# Side-chain replacements in a minibinder against a bacterial YbgC/FadM thioesterase

The binder covered an exposed strand edge and a neighbouring aromatic patch on a bacterial acyl-CoA thioesterase of the YbgC/FadM family. In the 69-residue starting design, the second strand paired with that edge, while the second helix lay over the patch. Every structure and binding outcome described here was computed, not measured.

Target sequence: MPNKYKYYSPVRVRYVETDAQGHVFFGHYYTYFDIAMMDYMQAIGYSYQDLLTDGMDLLYVESLCRHHAPAYYDEVLNVHTRIANIGDSSLTWEFSIHKEASHQLVATGHIVVVNVDKDARRPMRVPDALRRAVKQYEK

Starting binder: RRAEVDAAFREFAAEGKRHGIVRVEFEYEEDPDGNPAYFELVTSFDIDASIEDFEAMMAAQWEFLRVLS

The target's strand ran from L59 to H67, and the patch included F25, F26, G27, H28 and Y30. Each step changed the binder and was compared with the baseline, the best design up to that point.

## 1. Y38->F + W62->D

Binder Y38, on the second strand, rested against target H68, and helix residue W62 covered target F25, G27 and H28. Computed binding went down.

F38 kept H68 and added target R66, but D62 reached only F25, and binder L65 lost target Y30. Exchanging a broad ring for a short, charged group probably left the patch poorly covered.

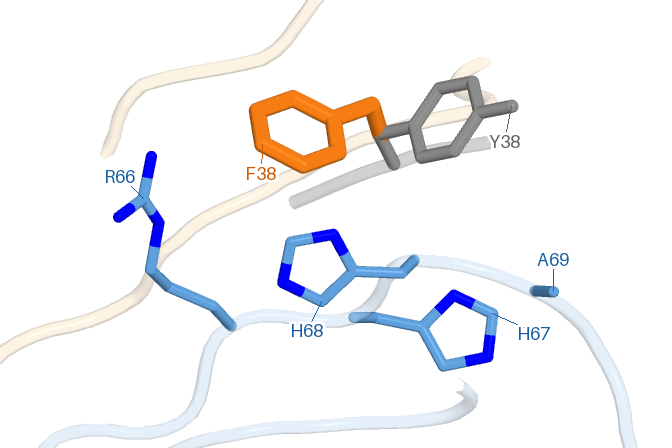
Y38->F beside target R66, H67 and H68, with the old side chain gray, the new one orange and target residues blue. These views use one predicted model apiece and draw its polar contacts as dashes; the text counts only contacts that most of the models share.

## 2. E40->D + F45->N + I51->K

On the binder's strand, E40 touched target L64 and formed a salt bridge with target R66, while F45 met V61 and shared a backbone hydrogen bond with it. Helix residue I51 leaned on target R121. This design came out behind in the prediction.

The shorter D40 kept the bridge but lost L64, N45 preserved both interactions with V61, and K51 only grazed R121. Reduced packing and a lysine placed near an arginine were plausible costs.

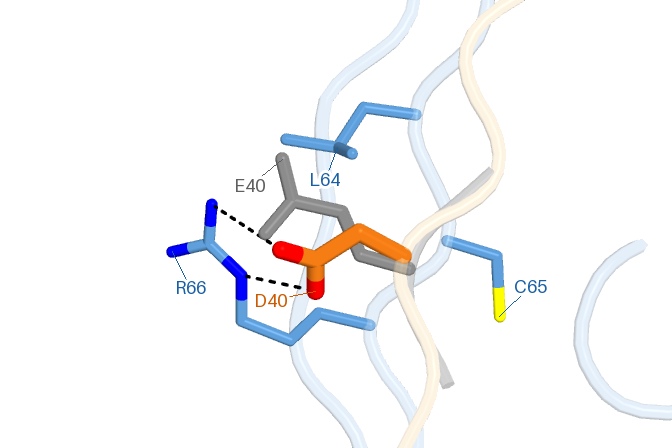
E40->D with target L64, C65 and R66.

## 3. I47->V + F54->Q + Q61->N

Binder loop residue I47 sat against target V61 and V114. In the helix, F54 touched target Y60, and Q61 brushed Y30 and S63. Predicted binding was reduced.

V47 no longer reached V114, Q54 touched L59 instead of Y60, and N61 remained marginal. Losing nonpolar contact at this end of the target strand was the likeliest cause.

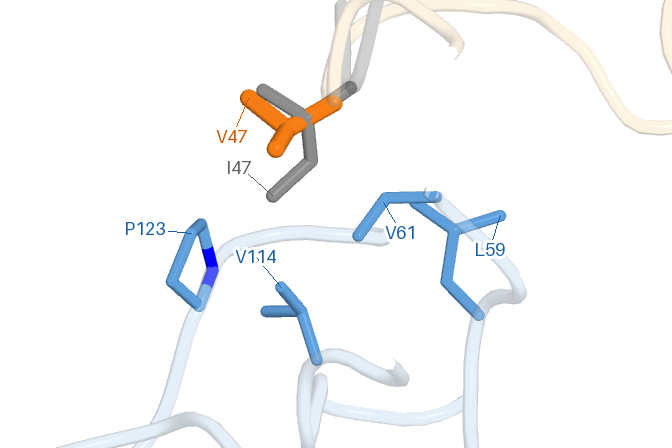
I47->V among target L59, V61, V114 and P123.

## 4. A37->Q + S44->N

The backbone of binder A37, in the loop before the second strand, hydrogen-bonded to target H67. Binder S44 touched and hydrogen-bonded to target E62. The pair was predicted to diminish binding sharply.

N44 kept both interactions, whereas Q37 had no lasting contact. Binder A49 gained a backbone bond to target R121 as I51 lost that residue. A loosened loop may have contributed, though the contacts hardly explained so large a drop.

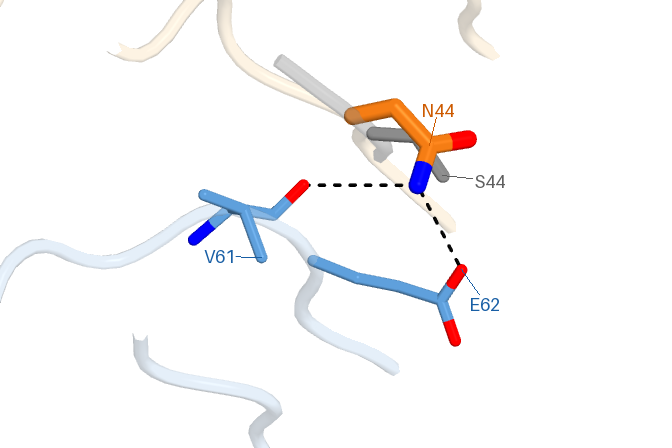
S44->N next to target V61 and E62.

## 5. V24->I + A37->P + T43->I

Binder V24, on the first strand, had no steady contact with the target. A37 made its backbone bond to target H67, and T43 paired with target S63. Computed binding went up, and all three replacements entered the baseline.

P37 kept the H67 bond and added contact with target F26. Binder P36 now met target H23 and P70, and Q61 hydrogen-bonded to Y30. I24 and I43 made no new contacts. Proline may have stiffened the loop in a useful shape, and the isoleucines may have supported the binder's sheet, but their shares could not be separated.

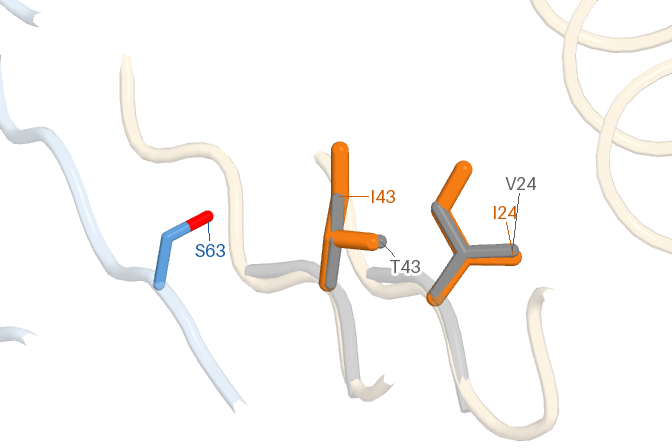
T43->I and V24->I, shown with target S63.

## 6. R23->I + V42->R

Binder R23, on the first strand, formed a salt bridge with target E62, while V42 lay over E62 and L64. The result was inferior in the prediction.

R42 took over the bridge and still touched both residues, but I23 made no steady contact, and binder S44 lost its hydrogen bond to E62. Moving the charge may have disturbed the polar arrangement around that glutamate.

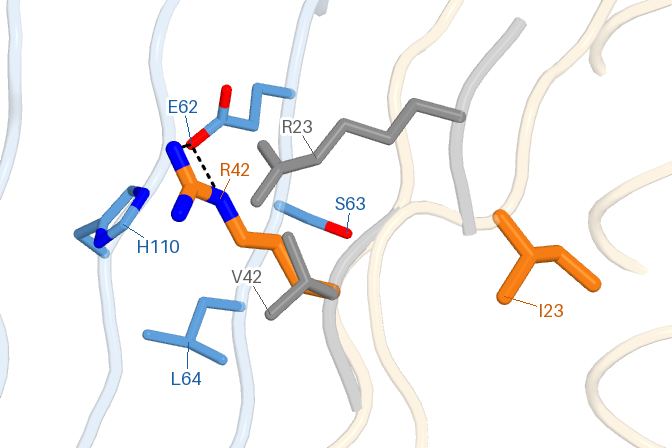
V42->R and R23->I near target E62, S63, L64 and H110.

## 7. E40->A + I43->S + L65->V

Binder E40 bridged to target R66, I43 paired with target S63, and helix residue L65 nestled against F25, F26 and Y30. Predicted binding fell steeply.

The binder could not be placed reliably, so no new contacts could be read. Alanine removed a charge partner, serine favors strands less than isoleucine, and valine is shorter than leucine and less suited to helices. Any of these could have mattered.

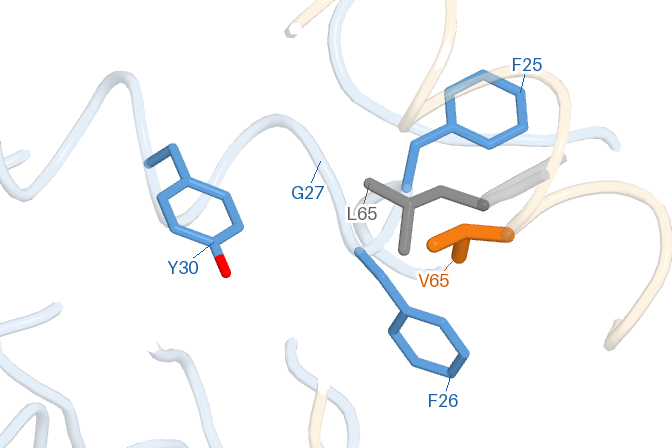
L65->V at target F25, F26, G27 and Y30.

## 8. P32->E + W62->F

Binder P32 sat in a loop with no lasting target contact, while W62 spanned target F25, G27 and H28. This variant came out far behind in the prediction.

E32 likewise stayed clear of the target, and F62 kept F25 and G27 but missed H28. As in step 1, tryptophan's reach seemed to matter, although removing a proline might also have loosened the binder.

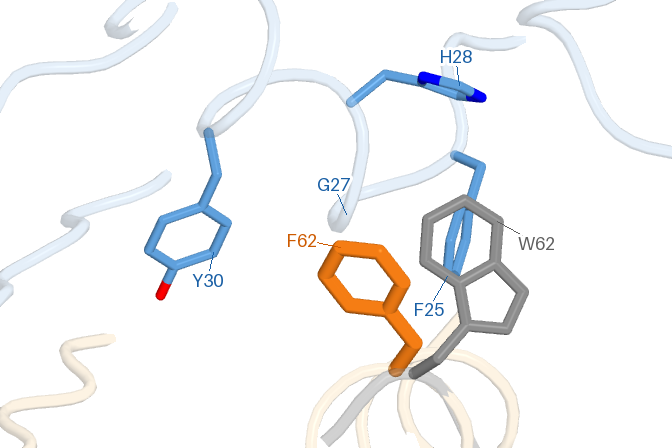
W62->F with target F25, G27, H28 and Y30.

## 9. F39->Q + S44->F + L68->T

Binder strand residue F39 fitted against target F26, C65 and H67 and paired with the H67 backbone. S44 hydrogen-bonded to target E62, and helix residue L68 touched F26. Computed binding dropped a long way.

No dependable bound arrangement emerged. Two nonpolar partners of target F26 had become polar, and F44 could not make serine's side-chain hydrogen bond, so several causes were possible.

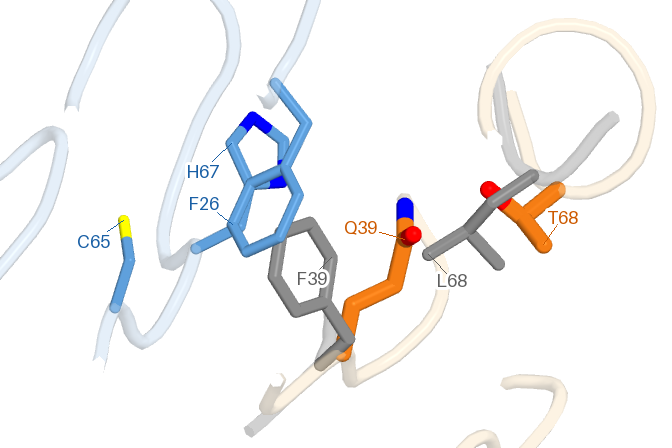
F39->Q and L68->T around target F26, C65 and H67.

## 10. P36->F + F39->Q + R66->L

Binder P36 contacted target H23, F26 and P70, and F39 contacted F26, C65 and H67. The binder's own R66, in the helix, lay against target F25. Together, the replacements were predicted to diminish binding greatly.

The model again gave no trustworthy placement. Sharing F39->Q with step 9 cast suspicion on the loss of that ring, but the other replacements prevented a firm attribution.

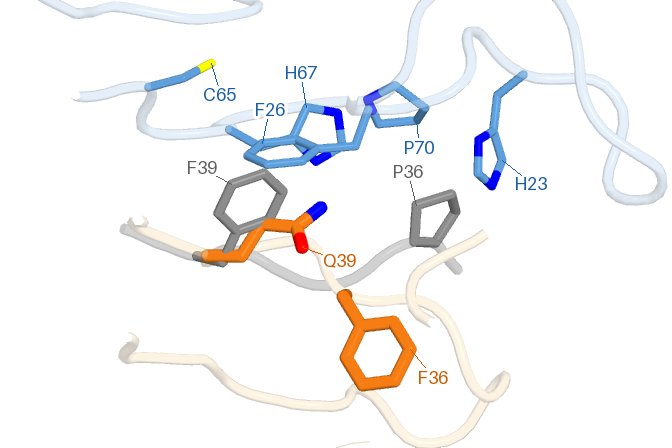
F39->Q and P36->F with target H23, F26, C65, H67 and P70.

## 11. V42->E + I47->N + Q61->Y

Binder V42 covered target E62 and L64, I47 met V61 and V114, and Q61 hydrogen-bonded to Y30. Predicted binding was much reduced.

The binder's position was too uncertain to show contacts. Plausibly, E42 repelled target E62, N47 suited the two valines poorly, or Y61 was too bulky for the space beside Y30.

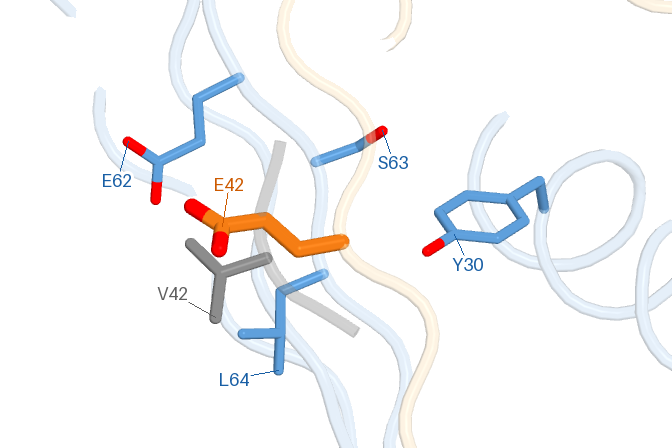
V42->E near target Y30, E62, S63 and L64.

## 12. L41->R + L65->A

Binder L41 paired through its backbone with target C65, and L65 contacted target F25, F26 and Y30. The design was far inferior in the prediction.

No convincing complex formed in the model. Alanine probably left a gap at the aromatic patch, while arginine may have put a charge on the strand face that supported the helix.

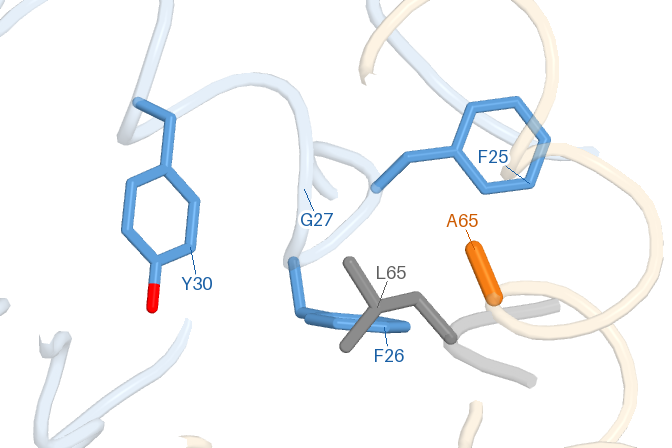
L65->A beside target F25, F26, G27 and Y30.

## 13. F45->Q + A49->V

Binder F45 touched target Y60, V61 and E62 and paired with the V61 backbone. Loop residue A49 only skimmed target R121. Predicted binding was essentially unchanged, and the baseline stayed.

Q45 retained only V61, including the backbone bond. V49 made a backbone bond to R121, and binder S44 added contact with E62. Either the ring at 45 was dispensable or these gains offset its loss.

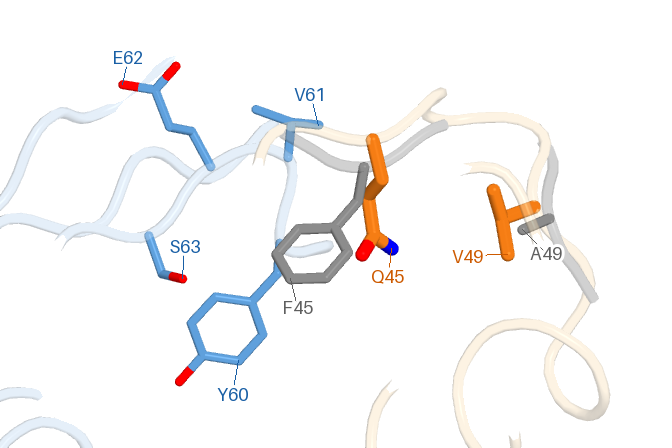
F45->Q and A49->V with target Y60, V61, E62 and S63.

## 14. E40->N + W62->V

Binder E40 held its salt bridge to target R66, and W62 lay across target F25, G27 and H28. Computed binding went down heavily.

The prediction could not settle on a binding position. Neutral asparagine could not form the bridge, and valine offered little of tryptophan's surface, so both strand and helix had probably lost support.

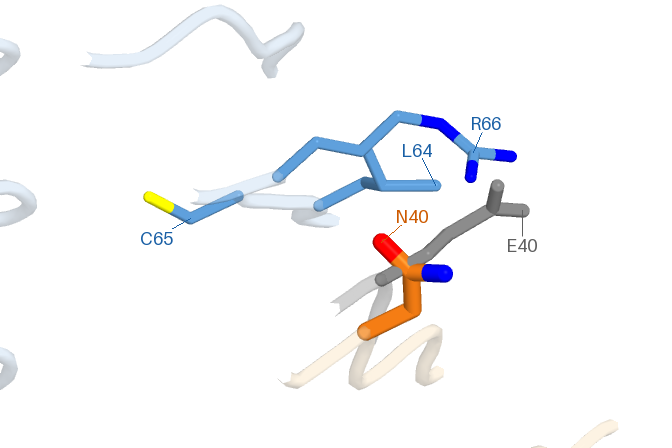
E40->N alongside target L64, C65 and R66.

## 15. Y38->Q + L65->Y

Binder Y38 lay against target H68, and L65 against target F25, F26 and Y30. The combination finished well behind in the prediction.

Locally, contacts increased: Q38 added a hydrogen bond to the H68 backbone, and Y65 added G27 and a hydrogen bond to Y30. However, binder P36 lost F26, P37 lost its H67 bond, and F39 lost C65. The larger tyrosine may have wedged these neighbours away from the target.

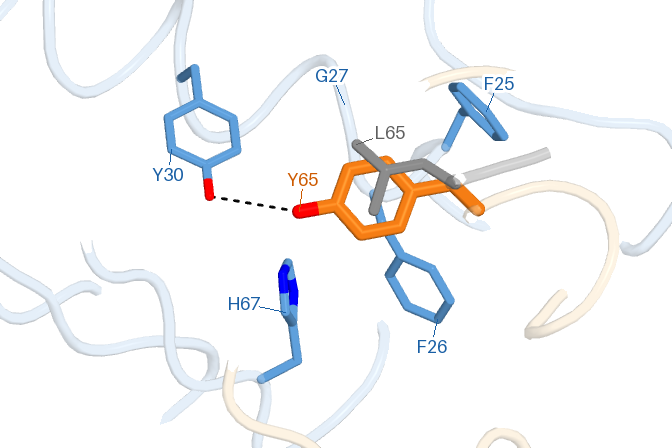
L65->Y among target F25, F26, G27, Y30 and H67.

## 16. V42->L + I51->Y

Binder V42 sat over target E62 and L64, while I51 no longer had a steady target contact in this baseline. Predicted binding was improved, and both replacements were carried forward.

L42 touched the same two residues, Y51 just brushed target R121, and binder R23 lost its salt bridge to E62. Leucine may have covered L64 more fully, but the contacts did not clearly explain the gain.

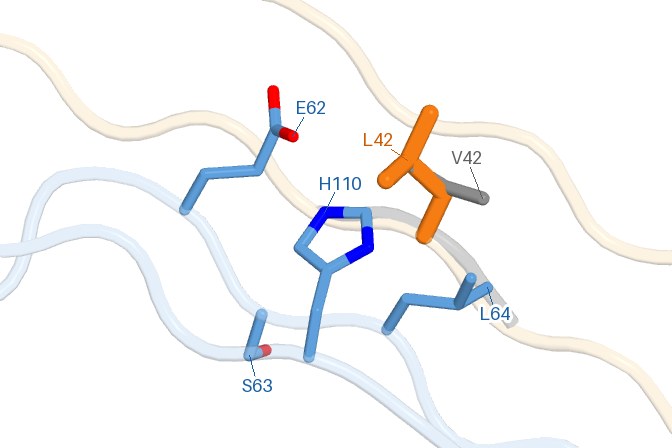
V42->L with target E62, S63, L64 and H110.

## 17. W62->Y + S69->I

Binder W62 covered target F25, G27 and H28. The terminal S69 touched F25 and F26 and hydrogen-bonded to target D19. Computed binding declined sharply.

Y62 missed H28, as phenylalanine had, and I69 kept only F25. Further away, binder I47 lost target V61, while the bonds from A49 to target R121 and Q61 to target Y30 disappeared. These scattered losses suggested that the binder had shifted.

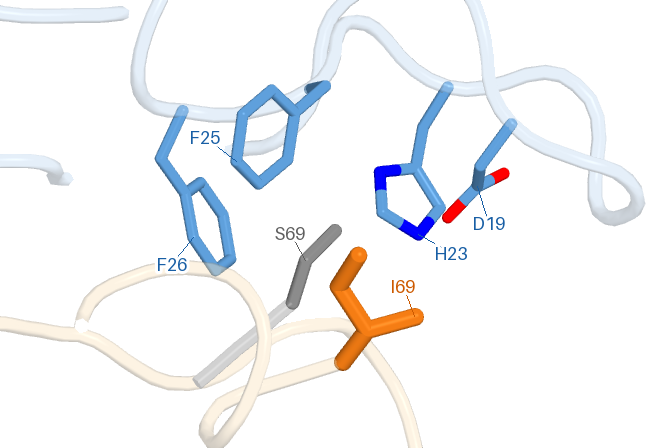
S69->I near target D19, H23, F25 and F26.

## 18. Y38->I + L65->M + L68->K

Binder Y38 touched target H68, L65 met F25, F26 and Y30, and L68 also met F26. These replacements were predicted to diminish binding severely.

No reliable placement was found. Lysine beside F26 was a likely liability, and flexible methionine may have fitted less snugly than leucine, though neither was tested alone.

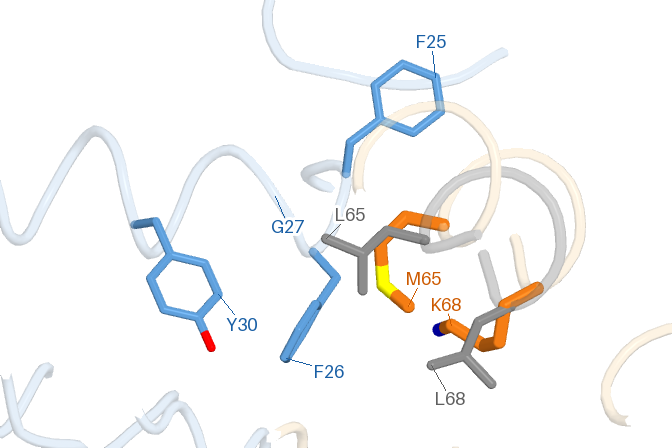
L65->M and L68->K at target F25, F26, G27 and Y30.

## What the predictions favor on this target

The best design came from step 16 and carried V24->I + A37->P + V42->L + T43->I + I51->Y. Its modelled interface was confident, and its predicted binding was far better than that of the start.

Final binder: RRAEVDAAFREFAAEGKRHGIVRIEFEYEEDPDGNPPYFELLISFDIDASYEDFEAMMAAQWEFLRVLS

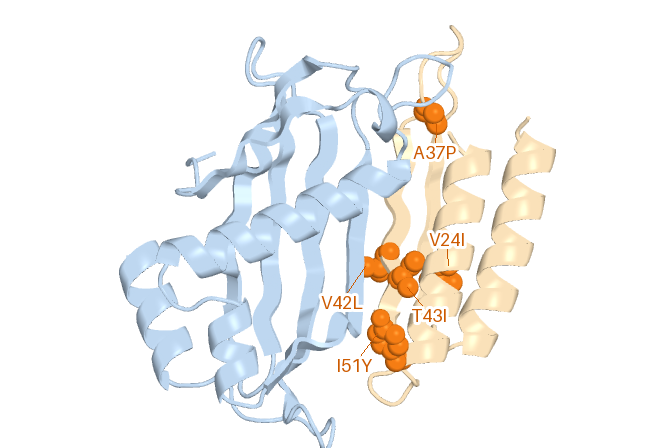
The whole final complex, with the target pale blue, the binder pale orange and side chains that differ from the start as orange spheres.

The predictions favored a binder strand whose positions 39, 41, 43 and 45 paired with the backbone of target H67, C65, S63 and V61. Along it, they favored glutamate at 40 for target R66, leucine at 42 over L64, and a small hydrogen-bonding residue at 44 for E62. At one end, prolines 36 and 37 met target F26. At the other, nonpolar I47 and F54 covered target V61, V114 and Y60.

At the aromatic patch, the preferred binder residues were F39, L65 and L68 around target F26, and W62 reaching H28. Polar Q61 bonded to target Y30, and binder R66 and S69 to target D19. Every design that replaced W62 or L65 fell behind, even with similar side chains.

Since replacements always came in groups, these preferences remained inferences. The predictions argued against polar substitutes around target F26, against shrinking or enlarging binder L65, against charge at binder position 42, and against removing the acid at 40.